Mutation walkthrough: an 89-residue minibinder against the antitoxin HicB

Target, antitoxin HicB from Micrococcaceae (possibly one domain of it): MTKKITVTANRWAHGWELIIDEDKATQVRSLAKAQQQVRDYFDTLEPELDHSDLVVHLVYADVEEELRQAREAQAAARKAEEEAAQKVRAVVAQLRSEGVSLADTAALLEVSKSRIQQLQAA
Starting binder: SNYSLDIDAVRRGDVTRLYLDFEKDGKSLNAMVPGSEKTIEEIKKELKKAILDKAESLTPEEVKKILEEIVKKYPEAKLDPIIIKEINN

A model of the two together, with the target as the first chain:
């Protein structure tokens, strides 16, 4: 099983602090180097163990809440879009079952007849 | 001329962390010392005095020993493992 460690990344004047806990930290100039730096850190701390398959999960604390909120907003938008599409399909199904022609259904929804056919097939 | 040296500290709440980054002749040294702001500022001052003007004549191993000796004077400070490694292109 791959060993995984969460490391907090904080910006500072010389790049990034990599905080493992209060007493364990290292640094990099670029986060692209963070995986290897943390492995080198543990190779130094625990030289008898193999850390080559250690996986570092980086968390940037300053934006973590904002990123979570953005991801939630994206998920809510996808759900709202799917719900709206389902409601439109239901309206098409009702109009067609009432005998409203394809052309008149398209006119009411302000879309093409081929779009109505797509909505009926879904 | 064949080296880079960074000595600086950052405070986050009640913890201040001193970082030493030294690269010379294909080797790098990375060190971190956590502590109180006052203790870390004293260690930083002492470290700069000991190595800043002499870095061209020092090896990473010698800088490691200098840092270790300085930190010993501050029983409340903890020296994290000092990383020395080869720099490969």
């Amino acid at each position: 099983m791959t060993k995984k460690i969460t490391v907090t990344a904080n910006r500072w004047a010389h790049g990034w602090e990599l905080i493992i806990d209060e007493d364990k930290a290292t640094q990099v100039r670029s986060l692209a180097k963070a995986q290897q730096q943390v492995r080198d850190y543990f190779d130094t701390l625990e030289p008898e163990l193999d850390h080559s398959d250690l996986v570092v999960h980086l968390v940037y604390a300053d934006v973590e809440e904002e990123l979570r909120q953005a991801r939630e907003a994206q998920a809510a938008a996808r759900k709202a879009e799917e719900e709206a599409a389902q409601k439109v399909r239901a309206v098409v199904a009702q109009l067609r079952s009432e005998g409203v022609s394809l052309a008149d259904t398209a006119a009411l929804l302000e879309v093409s007849k081929s779009r109505i056919q797509q909505l009926q097939a879904a | 001329s064949n080296y880079s040296l960074d000595i600086d500290a950052v405070r986050r709440g009640d913890v201040t962390r001193l970082y030493l980054d030294f690269e010379k002749d294909g080797k790098s040294l990375n060190a971190m010392v956590p502590g109180s702001e006052k203790t870390i500022e004293e260690i930083k001052k002492e470290l700069k005095k000991a190595i800043l003007d002499k870095a061209e004549s020092l090896t990473p191993e010698e800088v490691k020993k200098i840092l270790e000796e300085i930190v010993k004077k501050y029983p409340e400070a903890k020296l994290d493992p000092i990383i020395i490694k080869e720099i490969n292109n």

HicB is the antitoxin that neutralizes the HicA toxin. The site on it mixes strand residues (N10, R11, E17, I19, D21, A25, T26, Q27), helix residues (K33, Q37, D40, Y41, T44, L45) and loop residues (W12, H14, E22, D23, R29). It is rich in charge: E17, E22, D23 and D40 are acidic, while R29 and K33 are basic.

The starting binder met it mostly with strands. Binder R12 and R17 paired with target E17, binder D6 with R29, K78 with D23 and K85 with D40. Binder Y19 lay across W12, E17, T26 and Q27, while P81 and I83 covered the helix around Y41.

Nothing here was measured: structures and effects on binding are all computed. Each mutant was built on the parent sequence, meaning the best design so far, and replaced it only if predicted to be better.

1. Note on N30F/E86P: predicted binding went up, so both mutations were carried forward. Binder residue 30, on strand 3, had made a hydrogen bond to target Q37. The phenylalanine packed against Q27 and Q37 instead, and binder D21 gained a hydrogen bond to Q27. E86, on strand 4, had no steady target contact before or after. The larger nonpolar surface at 30 may have helped, but the two mutations weren't separated.

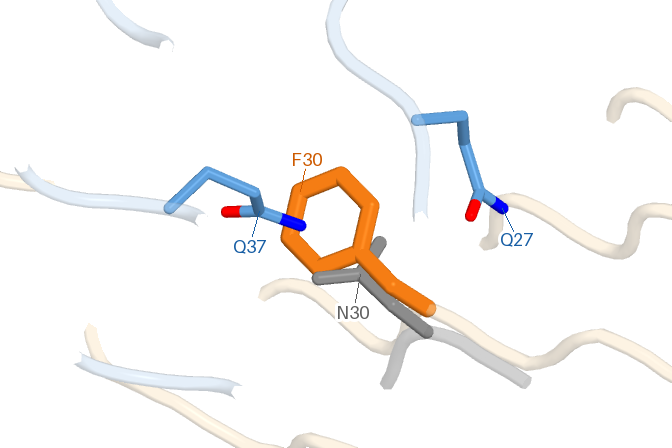
Close-up of N30F beside target Q27 and Q37, with the old side chain gray, the new one orange and the target's residues blue. Here and below, any dashes link polar atoms that lie close in one sampled model; the text counts only contacts that most of the models share.

2. Status of D6T/D8E/P81F: predicted affinity fell far below the parent sequence, which stayed in place. In the parent, strand 1 residue D6 paired with target R29 and touched H14, D8 packed against W12, and loop residue P81 sat on Y41, T44 and L45. The model couldn't place any of the three new side chains reliably, so there are no new contacts to reason from. D6T did remove a negative charge that had faced R29, but the drop can't be assigned to any one mutation.

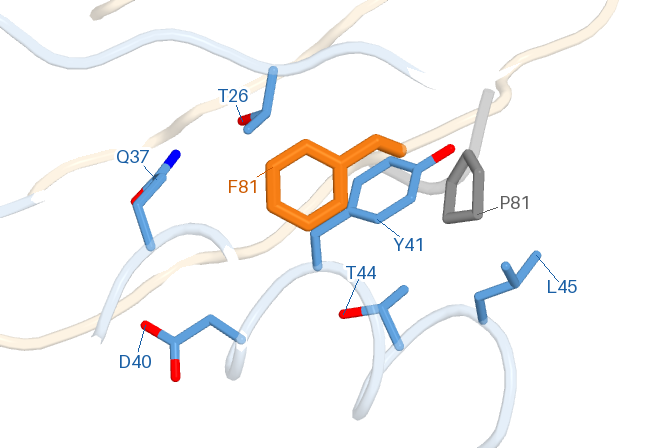
Close-up of P81F near target T26, Q37, D40, Y41, T44 and L45.

3. For the V15I/D21E/N88D variant, predicted binding affinity improved, and all three mutations joined the parent sequence. On strand 2, I15 kept V15's packing against target E22. D21 had bonded to Q27, and the longer glutamate formed a salt bridge with R29 instead. In the end loop, D88 came just within reach of K33, where N88 had touched nothing steadily. Added negative charge near R29 and K33 is a reasonable explanation, though a single mutant carrying all three can't rank them.

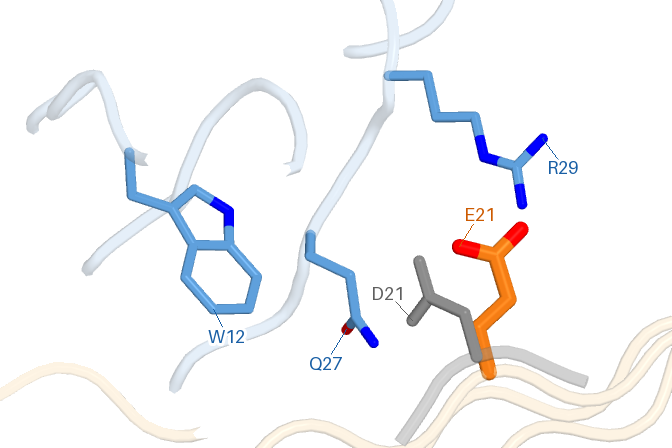
Close-up of D21E with target W12, Q27 and R29.

4. Note on R12Y/P81Y: predicted binding went down, and by a lot, so the parent sequence was kept. Strand 1 residue R12 had formed a salt bridge with target E17 and a hydrogen bond to the backbone of R11. Y12 had neither, only packing on N10 and I19. In the loop, Y81 bonded to T26 and Q27 but gave up T44 and L45. Losing the positive charge opposite E17 probably hurt, while the share due to P81Y is unknown.

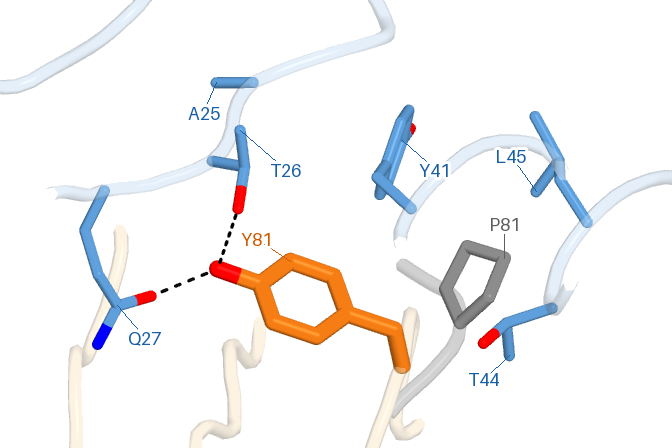
Close-up of P81Y with target A25, T26, Q27, Y41, T44 and L45.

5. Status of P34K/D80G: predicted affinity improved over the parent sequence, and both mutations were kept. P34, on strand 3, had only grazed target E22 and D23, whereas K34 formed salt bridges with both. Loop residue D80 had bonded to Y41 and to the backbone of A25, and G80 touched nothing steadily. The likely gain is a positive charge set between two acids. It came despite the lost D80 contacts, so those were evidently not essential in this pairing.

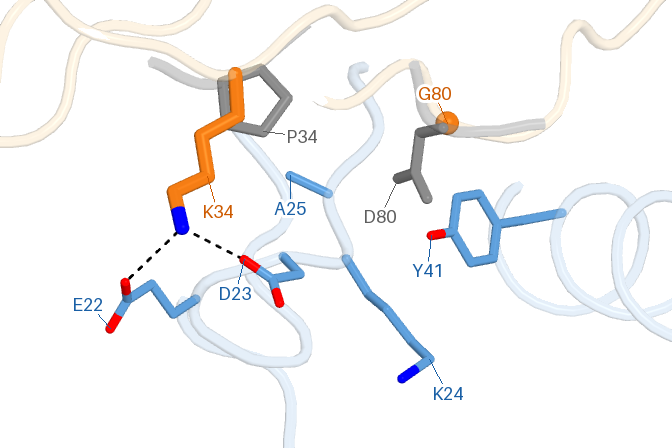
Close-up of P34K and D80G with target E22, D23, K24, A25 and Y41.

6. For the R12H/F30I variant, predicted binding affinity declined, and the parent sequence stood. H12 kept a hydrogen bond to target E17 but lost the salt bridge, the bond to R11's backbone and the packing on N10. On strand 3, I30 still packed on Q27 but no longer on Q37. Binder R17 also lost its salt bridge with E17. Both new side chains are smaller and reached less of the target, which may be the reason, with the blame shared between them.

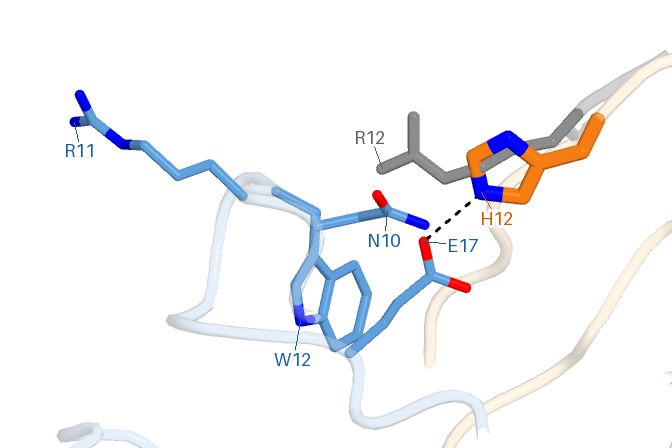
Close-up of R12H with target N10, R11, W12 and E17.

7. Note on R17P/E21K/K34R: predicted binding went down, and none of the three was adopted. Strand 2 residue R17 had paired with target E17, packed on I19 and bonded to E22's backbone, but P17 barely reached E17. K21 placed a positive charge near R29, where E21 had formed a salt bridge. R34 kept its salt bridge with D23 and swapped the one with E22 for a bond to that residue's backbone. Charge likely explains the loss: one attraction was removed and one repulsion added.

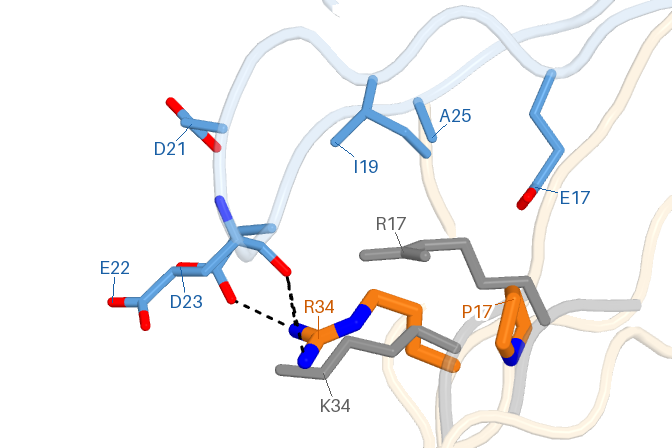
Close-up of R17P and K34R with target E17, I19, D21, E22, D23 and A25.

8. Status of K78I/K85R: predicted affinity was about level with the parent sequence, which was retained. Loop residue K78 had a salt bridge with target D23, and I78 kept only the packing. On strand 4, R85 reproduced everything K85 had done: a hydrogen bond to Q37, plus packing and a salt bridge with D40. Swapping one positive side chain for another at 85 seems well tolerated. The K78 charge looks dispensable too, unless R85 quietly made up for it.

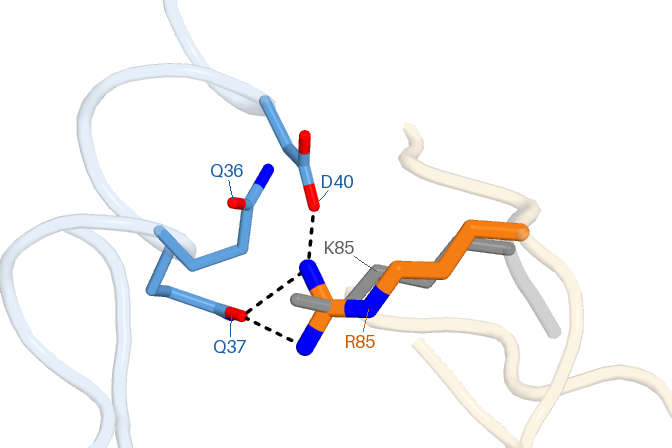
Close-up of K85R with target Q36, Q37 and D40.

9. For the D6V/E21D variant, predicted binding affinity held steady, so the parent sequence didn't change. V6 gave up the salt bridge with target R29 and packed on H14. D21, the shorter acid, went back to bonding with Q27 rather than pairing with R29. Two salt bridges to R29 vanished at no clear predicted cost, perhaps because binder E23, also on strand 2, still supplied a negative charge there.

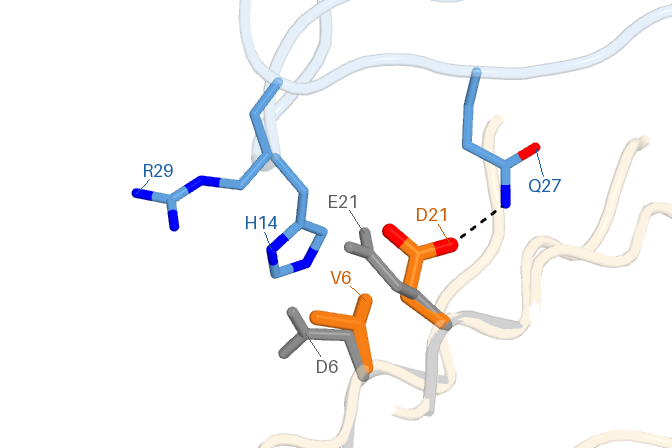
Close-up of D6V and E21D with target H14, Q27 and R29.

10. Note on D6Q/E21N: predicted binding went down, and the parent sequence was kept. Q6 found a hydrogen bond and packing at target H14, but N21 scarcely touched Q27, and both salt bridges with R29 were gone. Binder D88 also lost its pairing with K33. Unlike the previous mutant, this one left no acid at either 6 or 21, which may be why it fared worse.

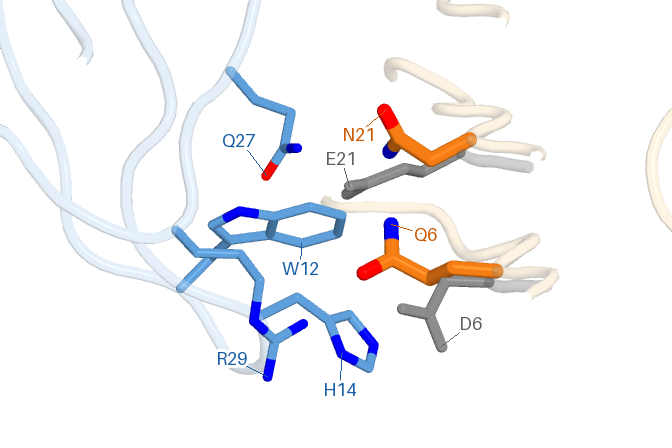
Close-up of D6Q and E21N with target W12, H14, Q27 and R29.

11. Status of I82H/I83Y: predicted affinity dropped far below the parent sequence, which remained. I82, at the end of the loop, just grazed target T44, and H82 did the same. I83, on strand 4, had packed on D40 and Y41. Y83 kept both, added T44 and gained hydrogen bonds to T26 and Q37. On contacts alone that looks like an upgrade, so the contacts don't explain the large loss.

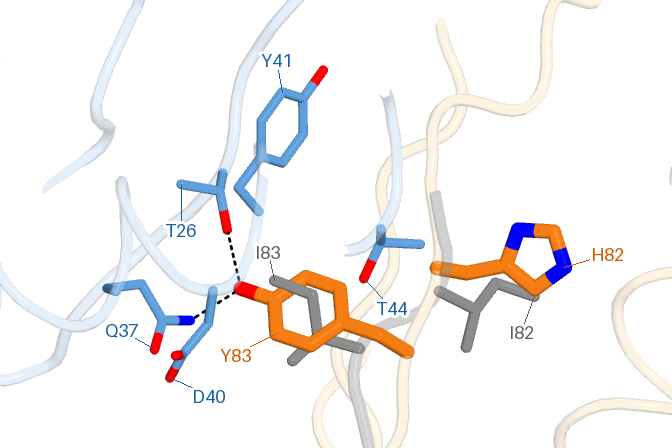
Close-up of I82H and I83Y with target T26, Q37, D40, Y41 and T44.

12. For the D6P/I83H variant, predicted binding affinity declined sharply, and neither mutation was kept. P6 lost the salt bridge with target R29 and packed on H14. H83 held on to Y41, dropped D40 and picked up T44. Binder D8 also lost its contacts with H14. V6 had made much the same exchange as P6 without clear harm, so I83H, which put a polar ring in place of a greasy side chain, is a fair suspect but not a proven one.

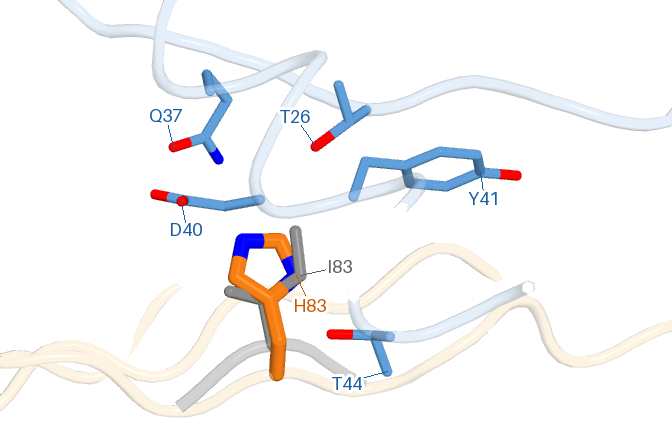
Close-up of I83H with target T26, Q37, D40, Y41 and T44.

13. Note on R12E/E23K/I83R: predicted binding went down by a wide margin, so the parent sequence survived. E12 had no steady target contact, where R12 had paired with target E17. K23 put a positive charge near R29 in place of a salt bridge. R83 packed on D40, Y41 and T44 and bonded to T26. Two charge reversals against the target's own charges probably did much of the damage, and I83R's part can't be separated out.

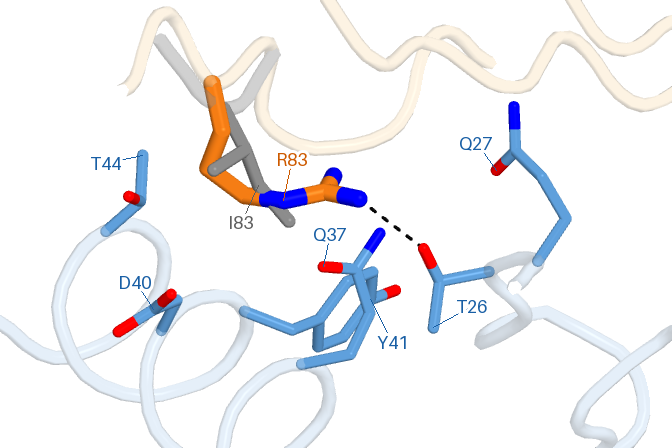
Close-up of I83R with target T26, Q27, Q37, D40, Y41 and T44.

14. Status of D8Y/Y19F: predicted affinity was far lower than the parent sequence's, and neither mutation was adopted. D8 had bonded to target H14 and packed on it and W12, while Y8 kept only W12. On strand 2, F19 still packed on E17, T26 and Q27, but lost W12 and the hydrogen bond to E17. F19 has no hydroxyl, so that bond could not form. Both positions lost polar contacts, and either could be responsible.

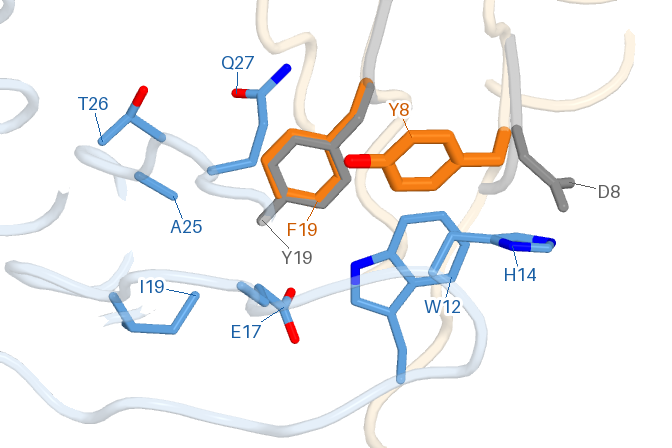
Close-up of D8Y and Y19F with target W12, H14, E17, I19, A25, T26 and Q27.

15. For the E21D/P60L/P81A variant, predicted binding affinity declined, and the parent sequence stayed. D21 again traded target R29 for Q27, a change that had come at no clear cost alongside D6V. P60, on helix 2, touched nothing on the target, and neither did L60. A81 still packed on Y41, T44 and L45, though with a smaller side chain. The listed contacts don't settle which mutation was to blame.

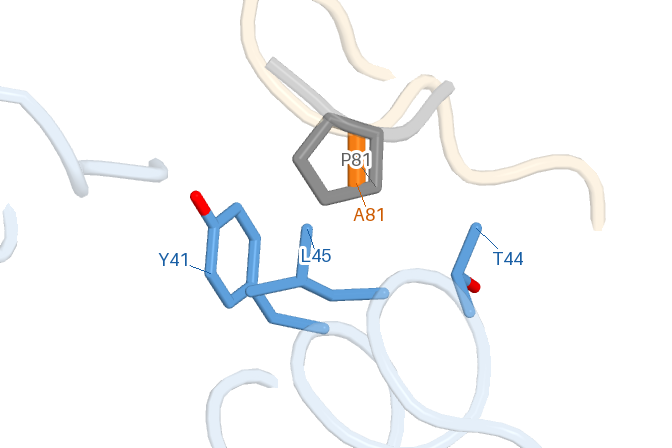
Close-up of P81A with target Y41, T44 and L45.

16. Note on R12H/I83N: predicted binding went down heavily, and the parent sequence was retained. H12 again kept only a hydrogen bond to target E17, and binder R17 again lost its salt bridge there. N83 gave up its packing on D40 and Y41 for a hydrogen bond to T44. R12H had cost less when paired with F30I, which hints that the small polar asparagine was a poor stand-in for isoleucine.

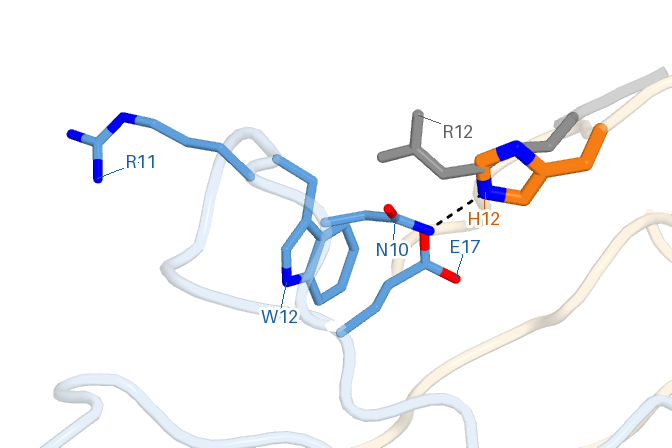
Close-up of R12H with target N10, R11, W12 and E17.

17. Status of I15V/A31Q/I83Q: predicted affinity was much diminished versus the parent sequence, so all three were dropped. V15 lost its packing on target E22, and Q31, on strand 3, brushed Q27 just as A31 had. Q83 kept D40 and Y41 and added hydrogen bonds to T26 and to Y41's backbone. As with I83Y, more listed contacts came with a much worse prediction. The contacts don't say why, though a polar side chain had once more replaced a nonpolar one.

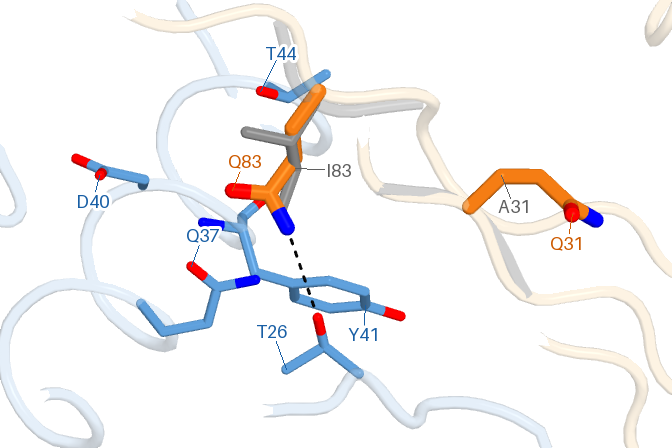
Close-up of A31Q and I83Q with target T26, Q37, D40, Y41 and T44.

18. For the R17Y/K34R variant, predicted binding affinity declined, and the parent sequence held. Y17 still packed on target I19 and bonded to E22's backbone, but its salt bridge with E17 was gone. R34 kept the pairing with D23 and lost the one with E22. The missing positive charge opposite E17 is the likeliest cause, although K34R was present in both mutants that changed R17 and was never tried without such a change.

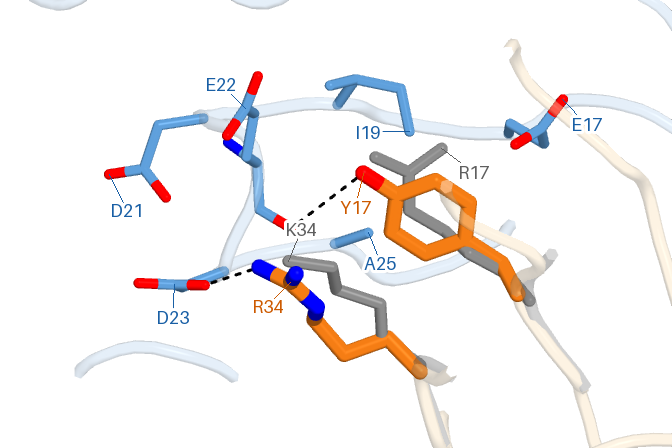
Close-up of R17Y and K34R with target E17, I19, D21, E22, D23 and A25.

The best design was therefore the parent sequence left by P34K/D80G. It differs from the start by N30F, E86P, V15I, D21E, N88D, P34K and D80G, and is predicted to bind far better than the start.

Final binder: SNYSLDIDAVRRGDITRLYLEFEKDGKSLFAMVKGSEKTIEEIKKELKKAILDKAESLTPEEVKKILEEIVKKYPEAKLGPIIIKPIDN

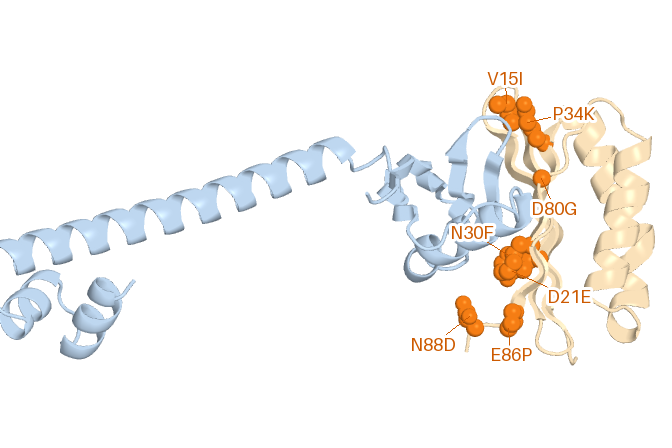
The whole final complex, with the target pale blue, the binder pale orange and the side chains that differ from the start shown as orange spheres.

What does this target want from a binder? The predictions favor positive side chains facing its acids. Arginine at 12 and 17 suits target E17: every mutant that replaced either one was predicted to be worse, though always with other mutations present. Lysine at 34 suits E22 and D23, and lysine or arginine at 85 suits D40. The charge at 78 seems less critical.

Around R29, the predictions favor keeping some negative charge at binder positions 6, 21 and 23. No single one looks indispensable: aspartate and glutamate at 21 may be close to interchangeable, and D6V was tolerated beside E21D. The mutants that put lysine at 21 or 23 were both predicted to be worse, so positive charge there is best avoided.

Over the helix, isoleucine at 83 looks like the safest choice. Tyrosine, histidine, arginine, asparagine and glutamine all came with large predicted losses, even where they added contacts. None was tested alone, but the shared pattern argues against polar side chains there. Proline at 81 is also worth keeping, since phenylalanine, tyrosine and alanine all appeared in worse mutants. Phenylalanine at 30, aspartate at 8 and tyrosine at 19 are sensible defaults on thinner evidence.

The broader lesson is to match charge first, keep position 83 greasy, and not to assume that a longer list of contacts means a better predicted binder.